The target is the bacterial protein uS9, a component of the small ribosomal subunit. The site considered here spans parts of two helices and the loops beside them, mixing nonpolar patches with charged side chains.

Target sequence: MAPKKHDFVSAIGRRKGAIARVRMSAKPVDTLTVTVNGRDFKDYFNYFDWQNSITGPLTLTGMQNRSITALVNGGGIKAQADAMRLGISRALLLIDAELRATLKKAGYLTRDPRIKERKKPGLKRARRAPQWSKR

Starting binder, a 65-residue, two-helix miniprotein: QEEREALIYLYEFYYSTAKNLSKKIREVLKQKPSEENEKIYEILTENYIKFERKLKRVAEKLAQQ

Predicted structure:
Amino acid sequence: MAPKKHDFVSAIGRRKGAIARVRMSAKPVDTLTVTVNGRDFKDYFNYFDWQNSITGPLTLTGMQNRSITALVNGGGIKAQADAMRLGISRALLLIDAELRATLKKAGYLTRDPRIKERKKPGLKRARRAPQWSKR
Amino acid sequence: QEEREALIYLYEFYYSTAKNLSKKIREVLKQKPSEENEKIYEILTENYIKFERKLKRVAEKLAQQ
């Protein structure tokens, strides 16, 4: 067993007072497993929206064939789920850096996605778009 | 020989990833159209194409060995 550099990648996610230390298998496995603080993540995060928040980066990138373990602490339960989402997203970048654009577009690489949500015309003087008009 | 094993590993990685993306795309297409679903569809499709290209390239290298 030569586990070091080939068995998993590690990353940290933070949200408010919550910290998630994520380990993710570098090789594909047959089925998704996610363990949080020694328990299955659906038992730990027992609300569907939290579960969906955690799996979003995996489903969006097609990386569900992974074994994931996480140690979470601090903050509230929702903040811990958000911290896990960020940690998983960062671990995915260690597996394939080309996923950065995907994860960024979805808002999975920011601690506070509200800050990056600017789709209004911050493009002042966008005269080349004749009618952004509209609809 | 060791290069071949690495290529087989990458083939399995890209294949499972592309397969998962294709499945998710079909699931999204069954949902009602919405701004959110269209954004998700675009992101999934961009990734699917990327991994399919990687898979094809690895498959070609394996066929040459």

The binder's first helix lies along the target loop around G62, while its second meets target L60 and the stretch from D96 to K105. Nothing here was measured; every structure and outcome is a prediction. Each step changes the binder and is compared with the current lead, the best design so far.

The first step, T17→N, makes the design far less likely to bind, by the model. Binder T17, in the first helix, rests against target G62, and with asparagine there the binder cannot be placed reliably. A more polar side chain may suit this close approach to the loop poorly. The change is dropped.

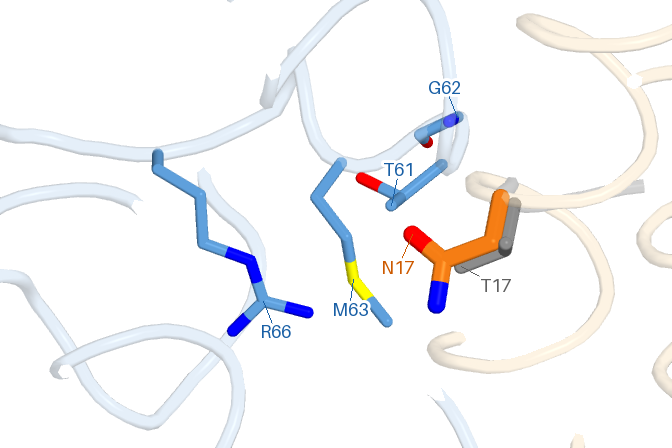
T17→N overlaid on the earlier pose, with the old side chain gray, the new one orange and target T61, G62, M63 and R66 blue. In every panel, a dashed line is a polar contact in that particular model; the discussion ignores those that don't recur across predictions.

Y9→F leaves predicted binding about the same. Removing the hydroxyl from this first-helix ring costs a hydrogen bond to the backbone of target A26, and the ring keeps target K27 but leaves P28. Those lost contacts seem to matter little in this design, which remains the current lead.

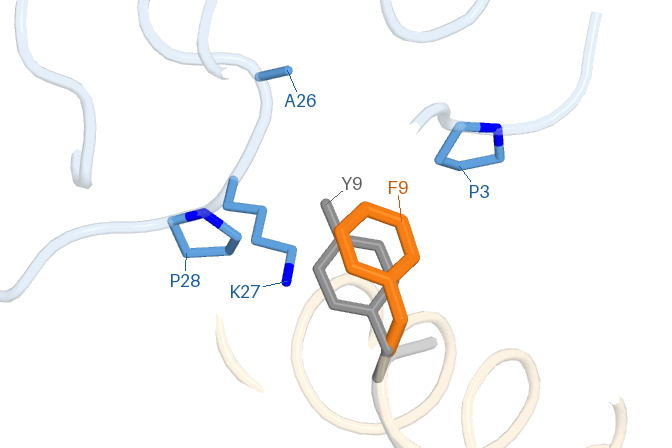
Y9→F beside target P3, A26, K27 and P28.

With E36→R, in the second helix, the design is expected to be a far stronger binder. Neither side chain touches the target steadily, so direct contacts do not explain the gain. Elsewhere, binder A6 gains target M1, and binder Y9 gains target A2 and P3. Reversing the charge may alter how the partners settle together. This becomes the current lead.

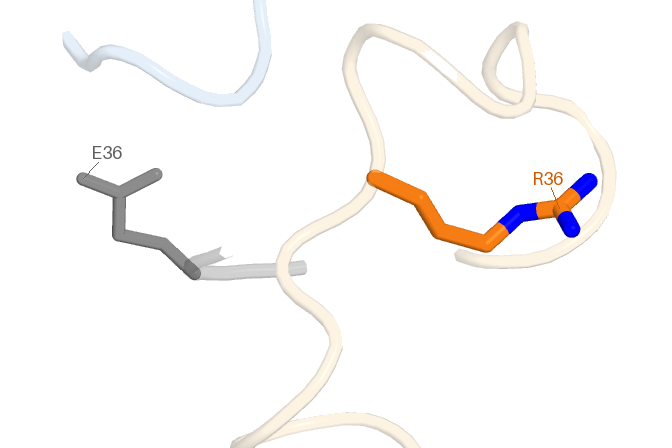
E36→R, with the old binder overlaid on the new pose and no target residue near enough to draw.

Y9→F, now made alongside R36, gives a weaker predicted binder. The tyrosine touches target A2, P3, K27 and P28 and bonds to the A26 backbone, whereas phenylalanine keeps only K27 and P28. Binder A6 also loses target M1. The same change probably costs more now because there is more to lose, and Y9 stays.

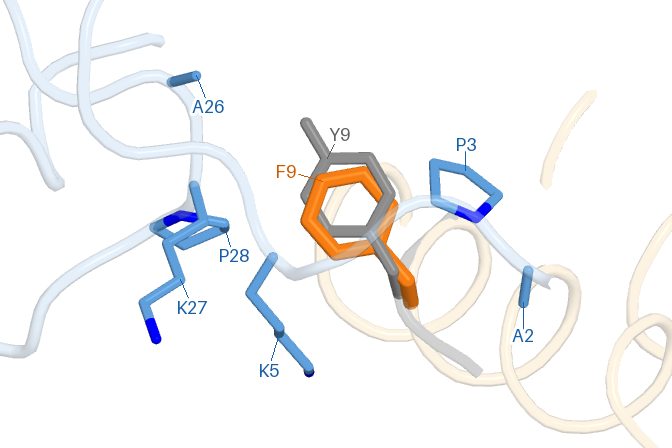
Y9→F among target A2, P3, A26, K27 and P28.

A6→Y + I43→L makes binding more likely, by the model. In the first helix, tyrosine reaches target A2 as well as M1. In the second, leucine keeps target L60 and K105 and trades T102 for A106. Either the larger ring or the differently branched chain could improve the fit, and both pass into the current lead.

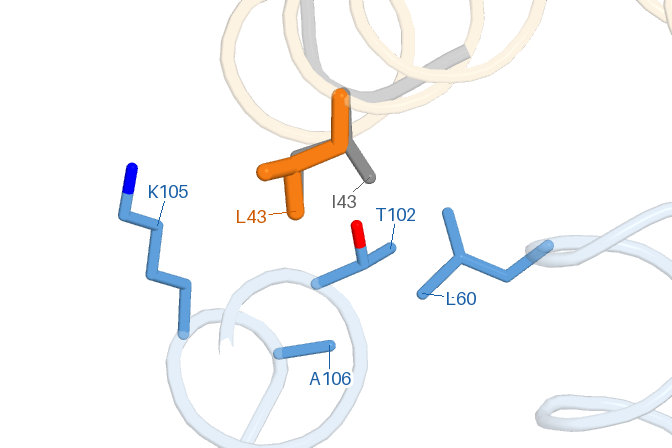
I43→L against target L60, T102, K105 and A106.

Next, L21→Y + E46→K is expected to give a much weaker binder. Binder L21 sits against target T61 and G62, while binder E46 only grazes target K105. The variant has no dependable pose. Tyrosine may crowd the loop, or lysine may repel K105, but the two effects cannot be separated. Neither change is kept.

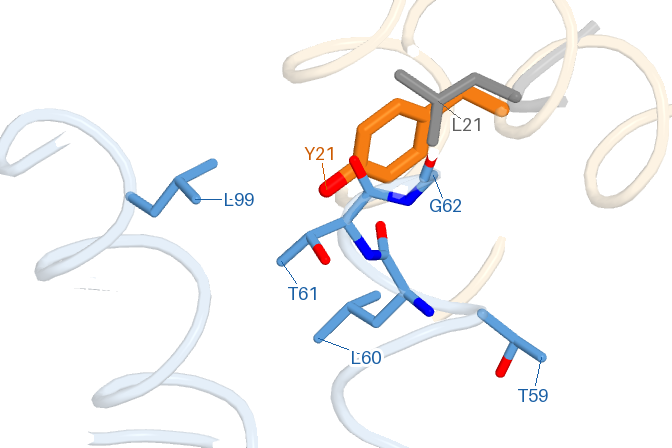
L21→Y overlaid on the earlier pose, near target T59, L60, T61 and G62.

S16→P + K39→L yields a design more likely to bind, by the model. Serine brushes target P28, G62 and N65, whereas proline settles against N65. Leucine gives up the lysine's hydrogen bond to the backbone of target K105. Binder Y15 and A18 meanwhile gain target W132, in the C-terminal tail. Proline usually disturbs a helix and might reshape this one usefully, though neither change is tested alone. The pair joins the current lead.

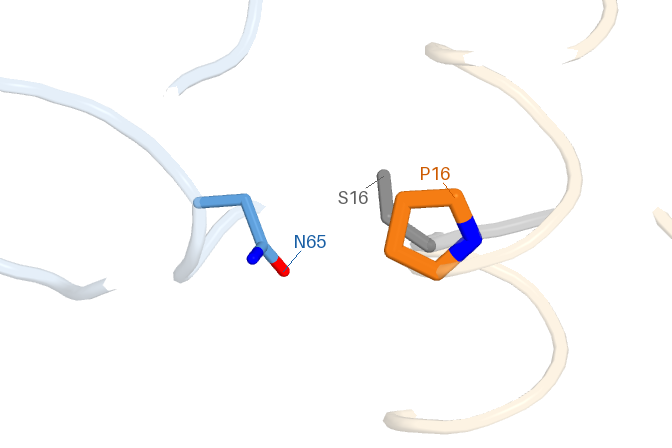
S16→P beside target N65, with the old binder overlaid on the new pose.

For T17→I + T45→V, the expectation is a weaker binder. Isoleucine adds target M63 to the G62 contact, and binder position 45, in the second helix, has no lasting contact before or after. The binder shifts, and its Y15 and A18 leave target W132. An added local contact does not ensure a better interface, and the pair is set aside.

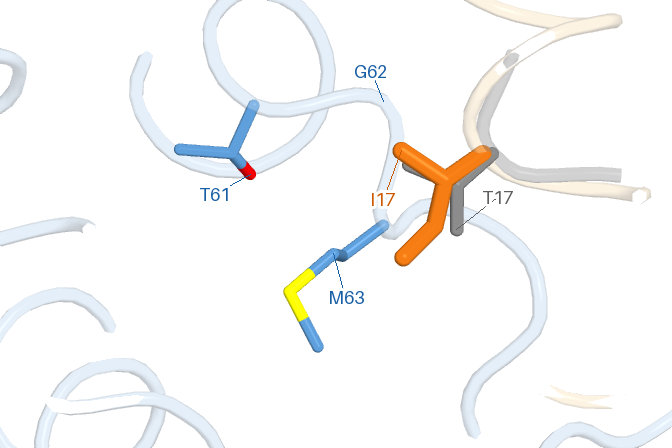
T17→I beside target T61, G62 and M63.

E35→P + K50→M, both in the second helix, lowers the modelled likelihood of binding. Proline replaces a salt bridge to target K119 with packing against target E117. Methionine loses the lysine's salt bridges to target D96 and E98, scarcely reaching E98, and the pose moves. Lost charge pairing is a plausible cause. The current lead stands.

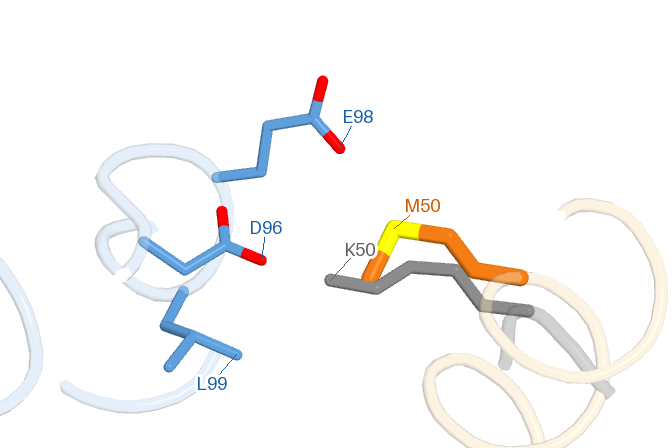
K50→M near target D96, E98 and L99.

T17→I alone is about as likely to bind as the current lead, by the model, and is not adopted. Isoleucine again touches target G62 and M63. Like threonine, and unlike asparagine, it branches next to the backbone, which may be the shape this spot needs. The earlier paired loss therefore seems to involve T45→V, alone or in combination.

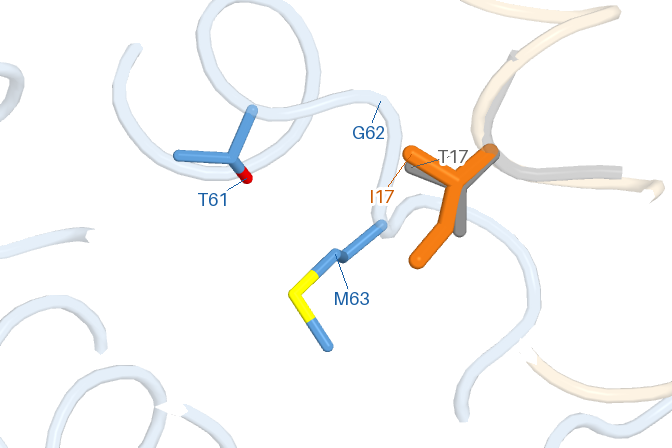
T17→I on its own, with target T61, G62 and M63.

E42→I + L43→N is expected to bind far more weakly. Binder E42 forms a salt bridge with target K120, and binder L43 nestles among target L60, T102, K105 and A106. No reliable arrangement emerges for the variant, which is discarded. Removing a charge pair and putting an amide into a largely nonpolar contact could each contribute.

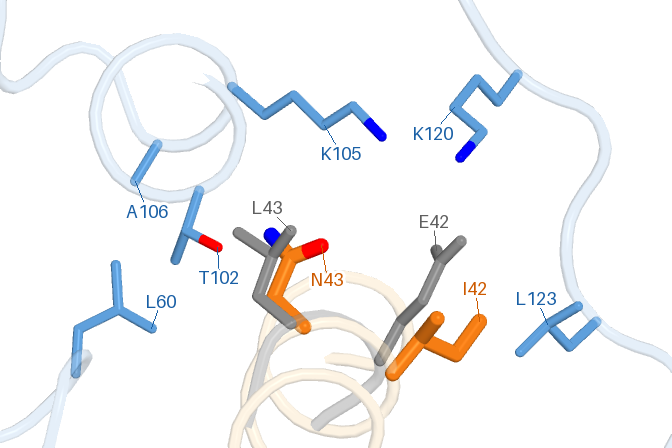
E42→I + L43→N overlaid on the earlier pose, near target L60, T102, K105, A106 and K120.

After L44→R, binding is far less likely, by the model. This second-helix leucine lies against target L60, and the arginine variant cannot be positioned with confidence. A long, charged side chain probably fits badly where two leucines meet, so L44 stays.

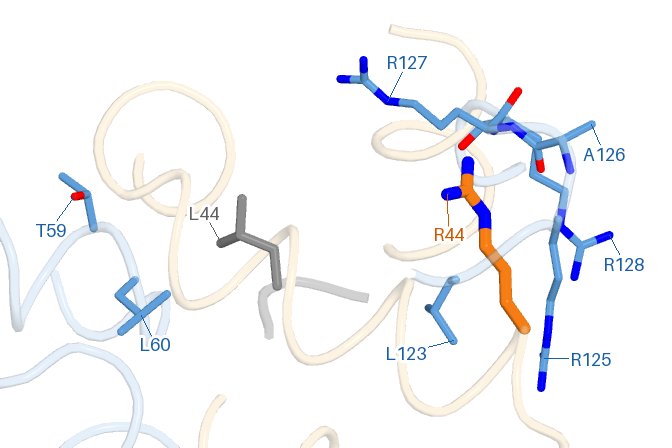
L44→R overlaid on the earlier pose, near target L60, R125, R127 and R128.

L29→E produces a weaker predicted binder and is not kept. Leucine, late in the first helix, lies along target R127, R128 and A129. Glutamate holds no steady contact despite those arginines, so opposite charges nearby do not guarantee a salt bridge. The pose shifts and binder Y15, A18 and K19 lose target W132, though these losses may not be the whole explanation.

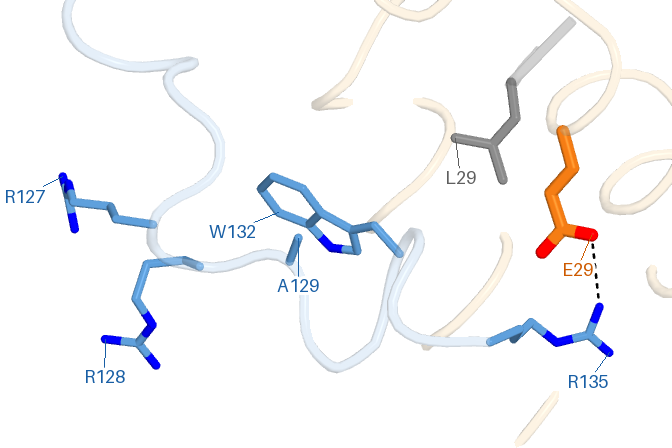
L29→E with target R127, R128, A129 and W132.

K24→S + L44→R is much less likely to bind, by the model. In the current lead, binder K24 touches target T59 and binder L44 touches target L60. The variant has no trustworthy pose and is dropped. L44→R does the same alone, so this says little about the serine.

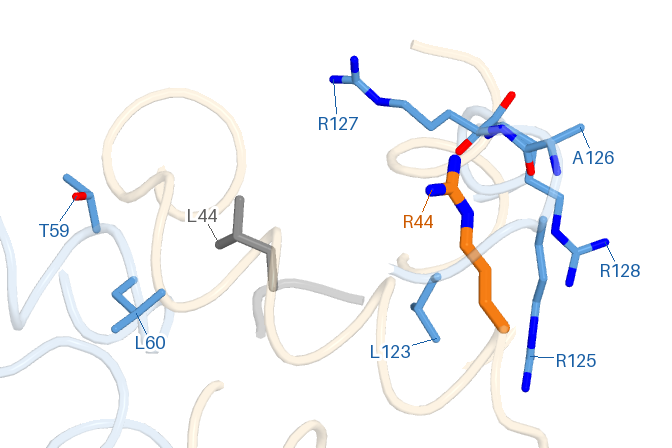
L44→R from the pair with K24→S, overlaid on the earlier pose near target T59, L60 and R127.

E35→P + L44→R is expected to be a far weaker binder. It removes the side chains that pair with target K119 and cover target L60, and its placement is again uncertain. The arginine is probably enough to account for this, and the current lead is unchanged.

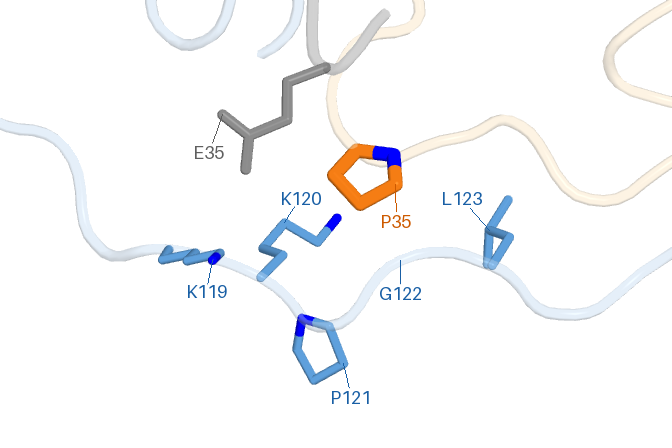
E35→P overlaid on the earlier pose, beside target K119, K120 and P121.

The reversal R36→E makes the design far less likely to bind, by the model. In the current lead, arginine donates hydrogen bonds to the backbone of target A106 and to target Y108. Glutamate cannot donate them and finds no stable partner. The binder shifts, with its Y15 and A18 losing target W132. R36 is retained, now with contacts that may help explain its value.

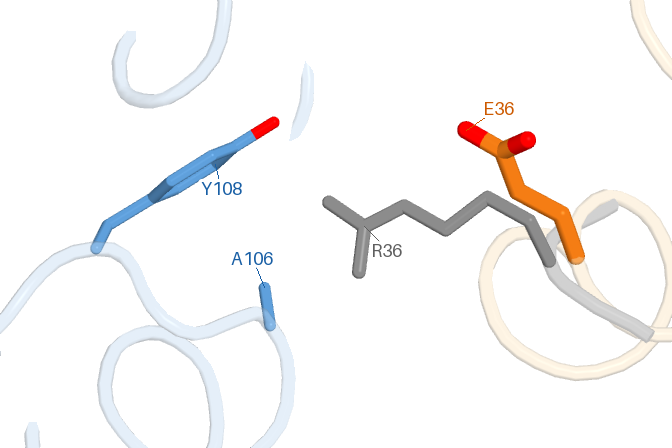
R36→E beside target A106 and Y108.

E46→D makes no appreciable difference to predicted binding. Glutamate only skims target K105, and the shorter aspartate has no steady contact. Elsewhere, binder Y41 gains target R125 and A126, while binder E38 loses its salt bridge to target R127. Side-chain length seems unimportant at this edge of the interface, and E46 stays.

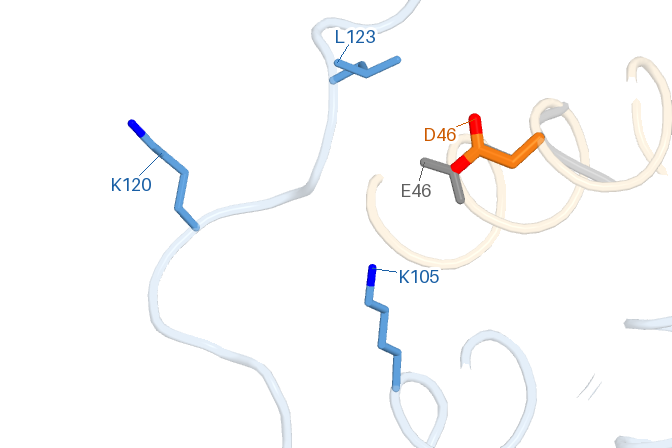
E46→D near target K105, K120 and L123.

With K24→S + L29→E, the design is expected to bind about as well as the current lead. Glutamate again loses target R127 through A129, and binder Y15, A18 and K19 leave target W132 as the pose shifts. Serine, however, replaces packing against target T59 with a hydrogen bond to its backbone, which may offset the cost of L29→E. The pair is not carried forward.

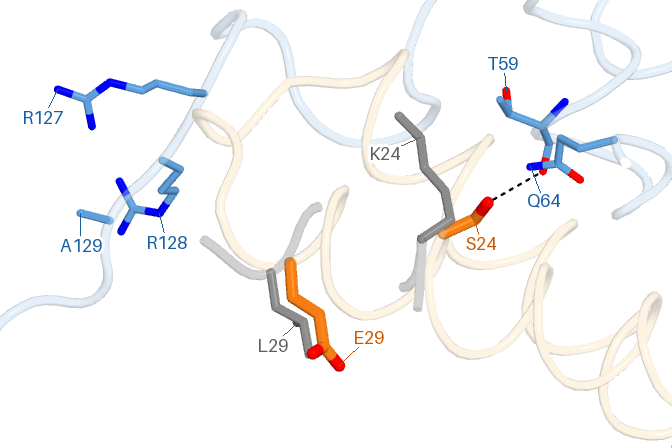
K24→S + L29→E with target T59, Q64, R127, R128 and A129.

E35→P by itself leaves the modelled likelihood of binding essentially level, so the current lead holds. Proline gives up the salt bridge to target K119 but touches target E117 and makes a backbone hydrogen bond with target R118. In the shifted pose, target W132 moves from binder Y15, A18 and K19 to binder L29, P33 and N37. This tolerance points to K50→M, alone or in combination, as the source of that earlier pair's loss.

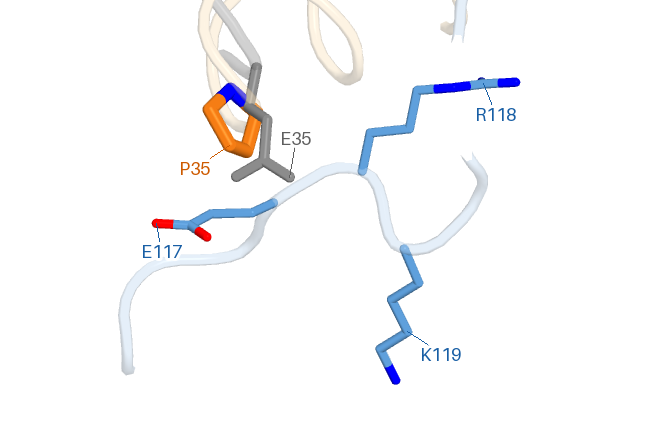
E35→P beside target E117, R118 and K119.

The best design overall carries A6→Y + S16→P + E36→R + K39→L + I43→L. It is expected to be a far stronger binder than the starting design, and its interface is predicted with confidence.

Final sequence: QEEREYLIYLYEFYYPTAKNLSKKIREVLKQKPSERNELIYELLTENYIKFERKLKRVAEKLAQQ

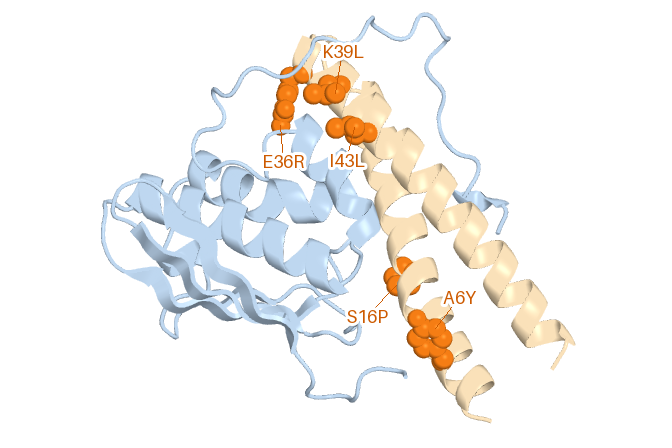
The final complex, with the target pale blue, the binder pale orange and the side chains that differ from the start as orange spheres.

Against this target, the predictions favor a nonpolar center, with binder L43 and L44 on target L60, and binder L21 and a branched threonine or isoleucine at 17 against the target's G62 loop. They strongly favor arginine over glutamate at binder position 36, near target A106 and Y108. They also favor tyrosine at 9 by the target's N-terminus and, less certainly, lysine at 50 facing target D96 and E98. Binder Y6 with L43, and P16 with L39, are supported only as pairs.

The predictions tolerate proline at binder position 35, aspartate at 46 and some rearrangement around target W132. They disfavor asparagine at binder position 17, arginine at 44, and glutamate at 29 unless serine accompanies it at 24. A bulky ring at 21 and a polar side chain at 43 also look risky, although each is seen only alongside another change.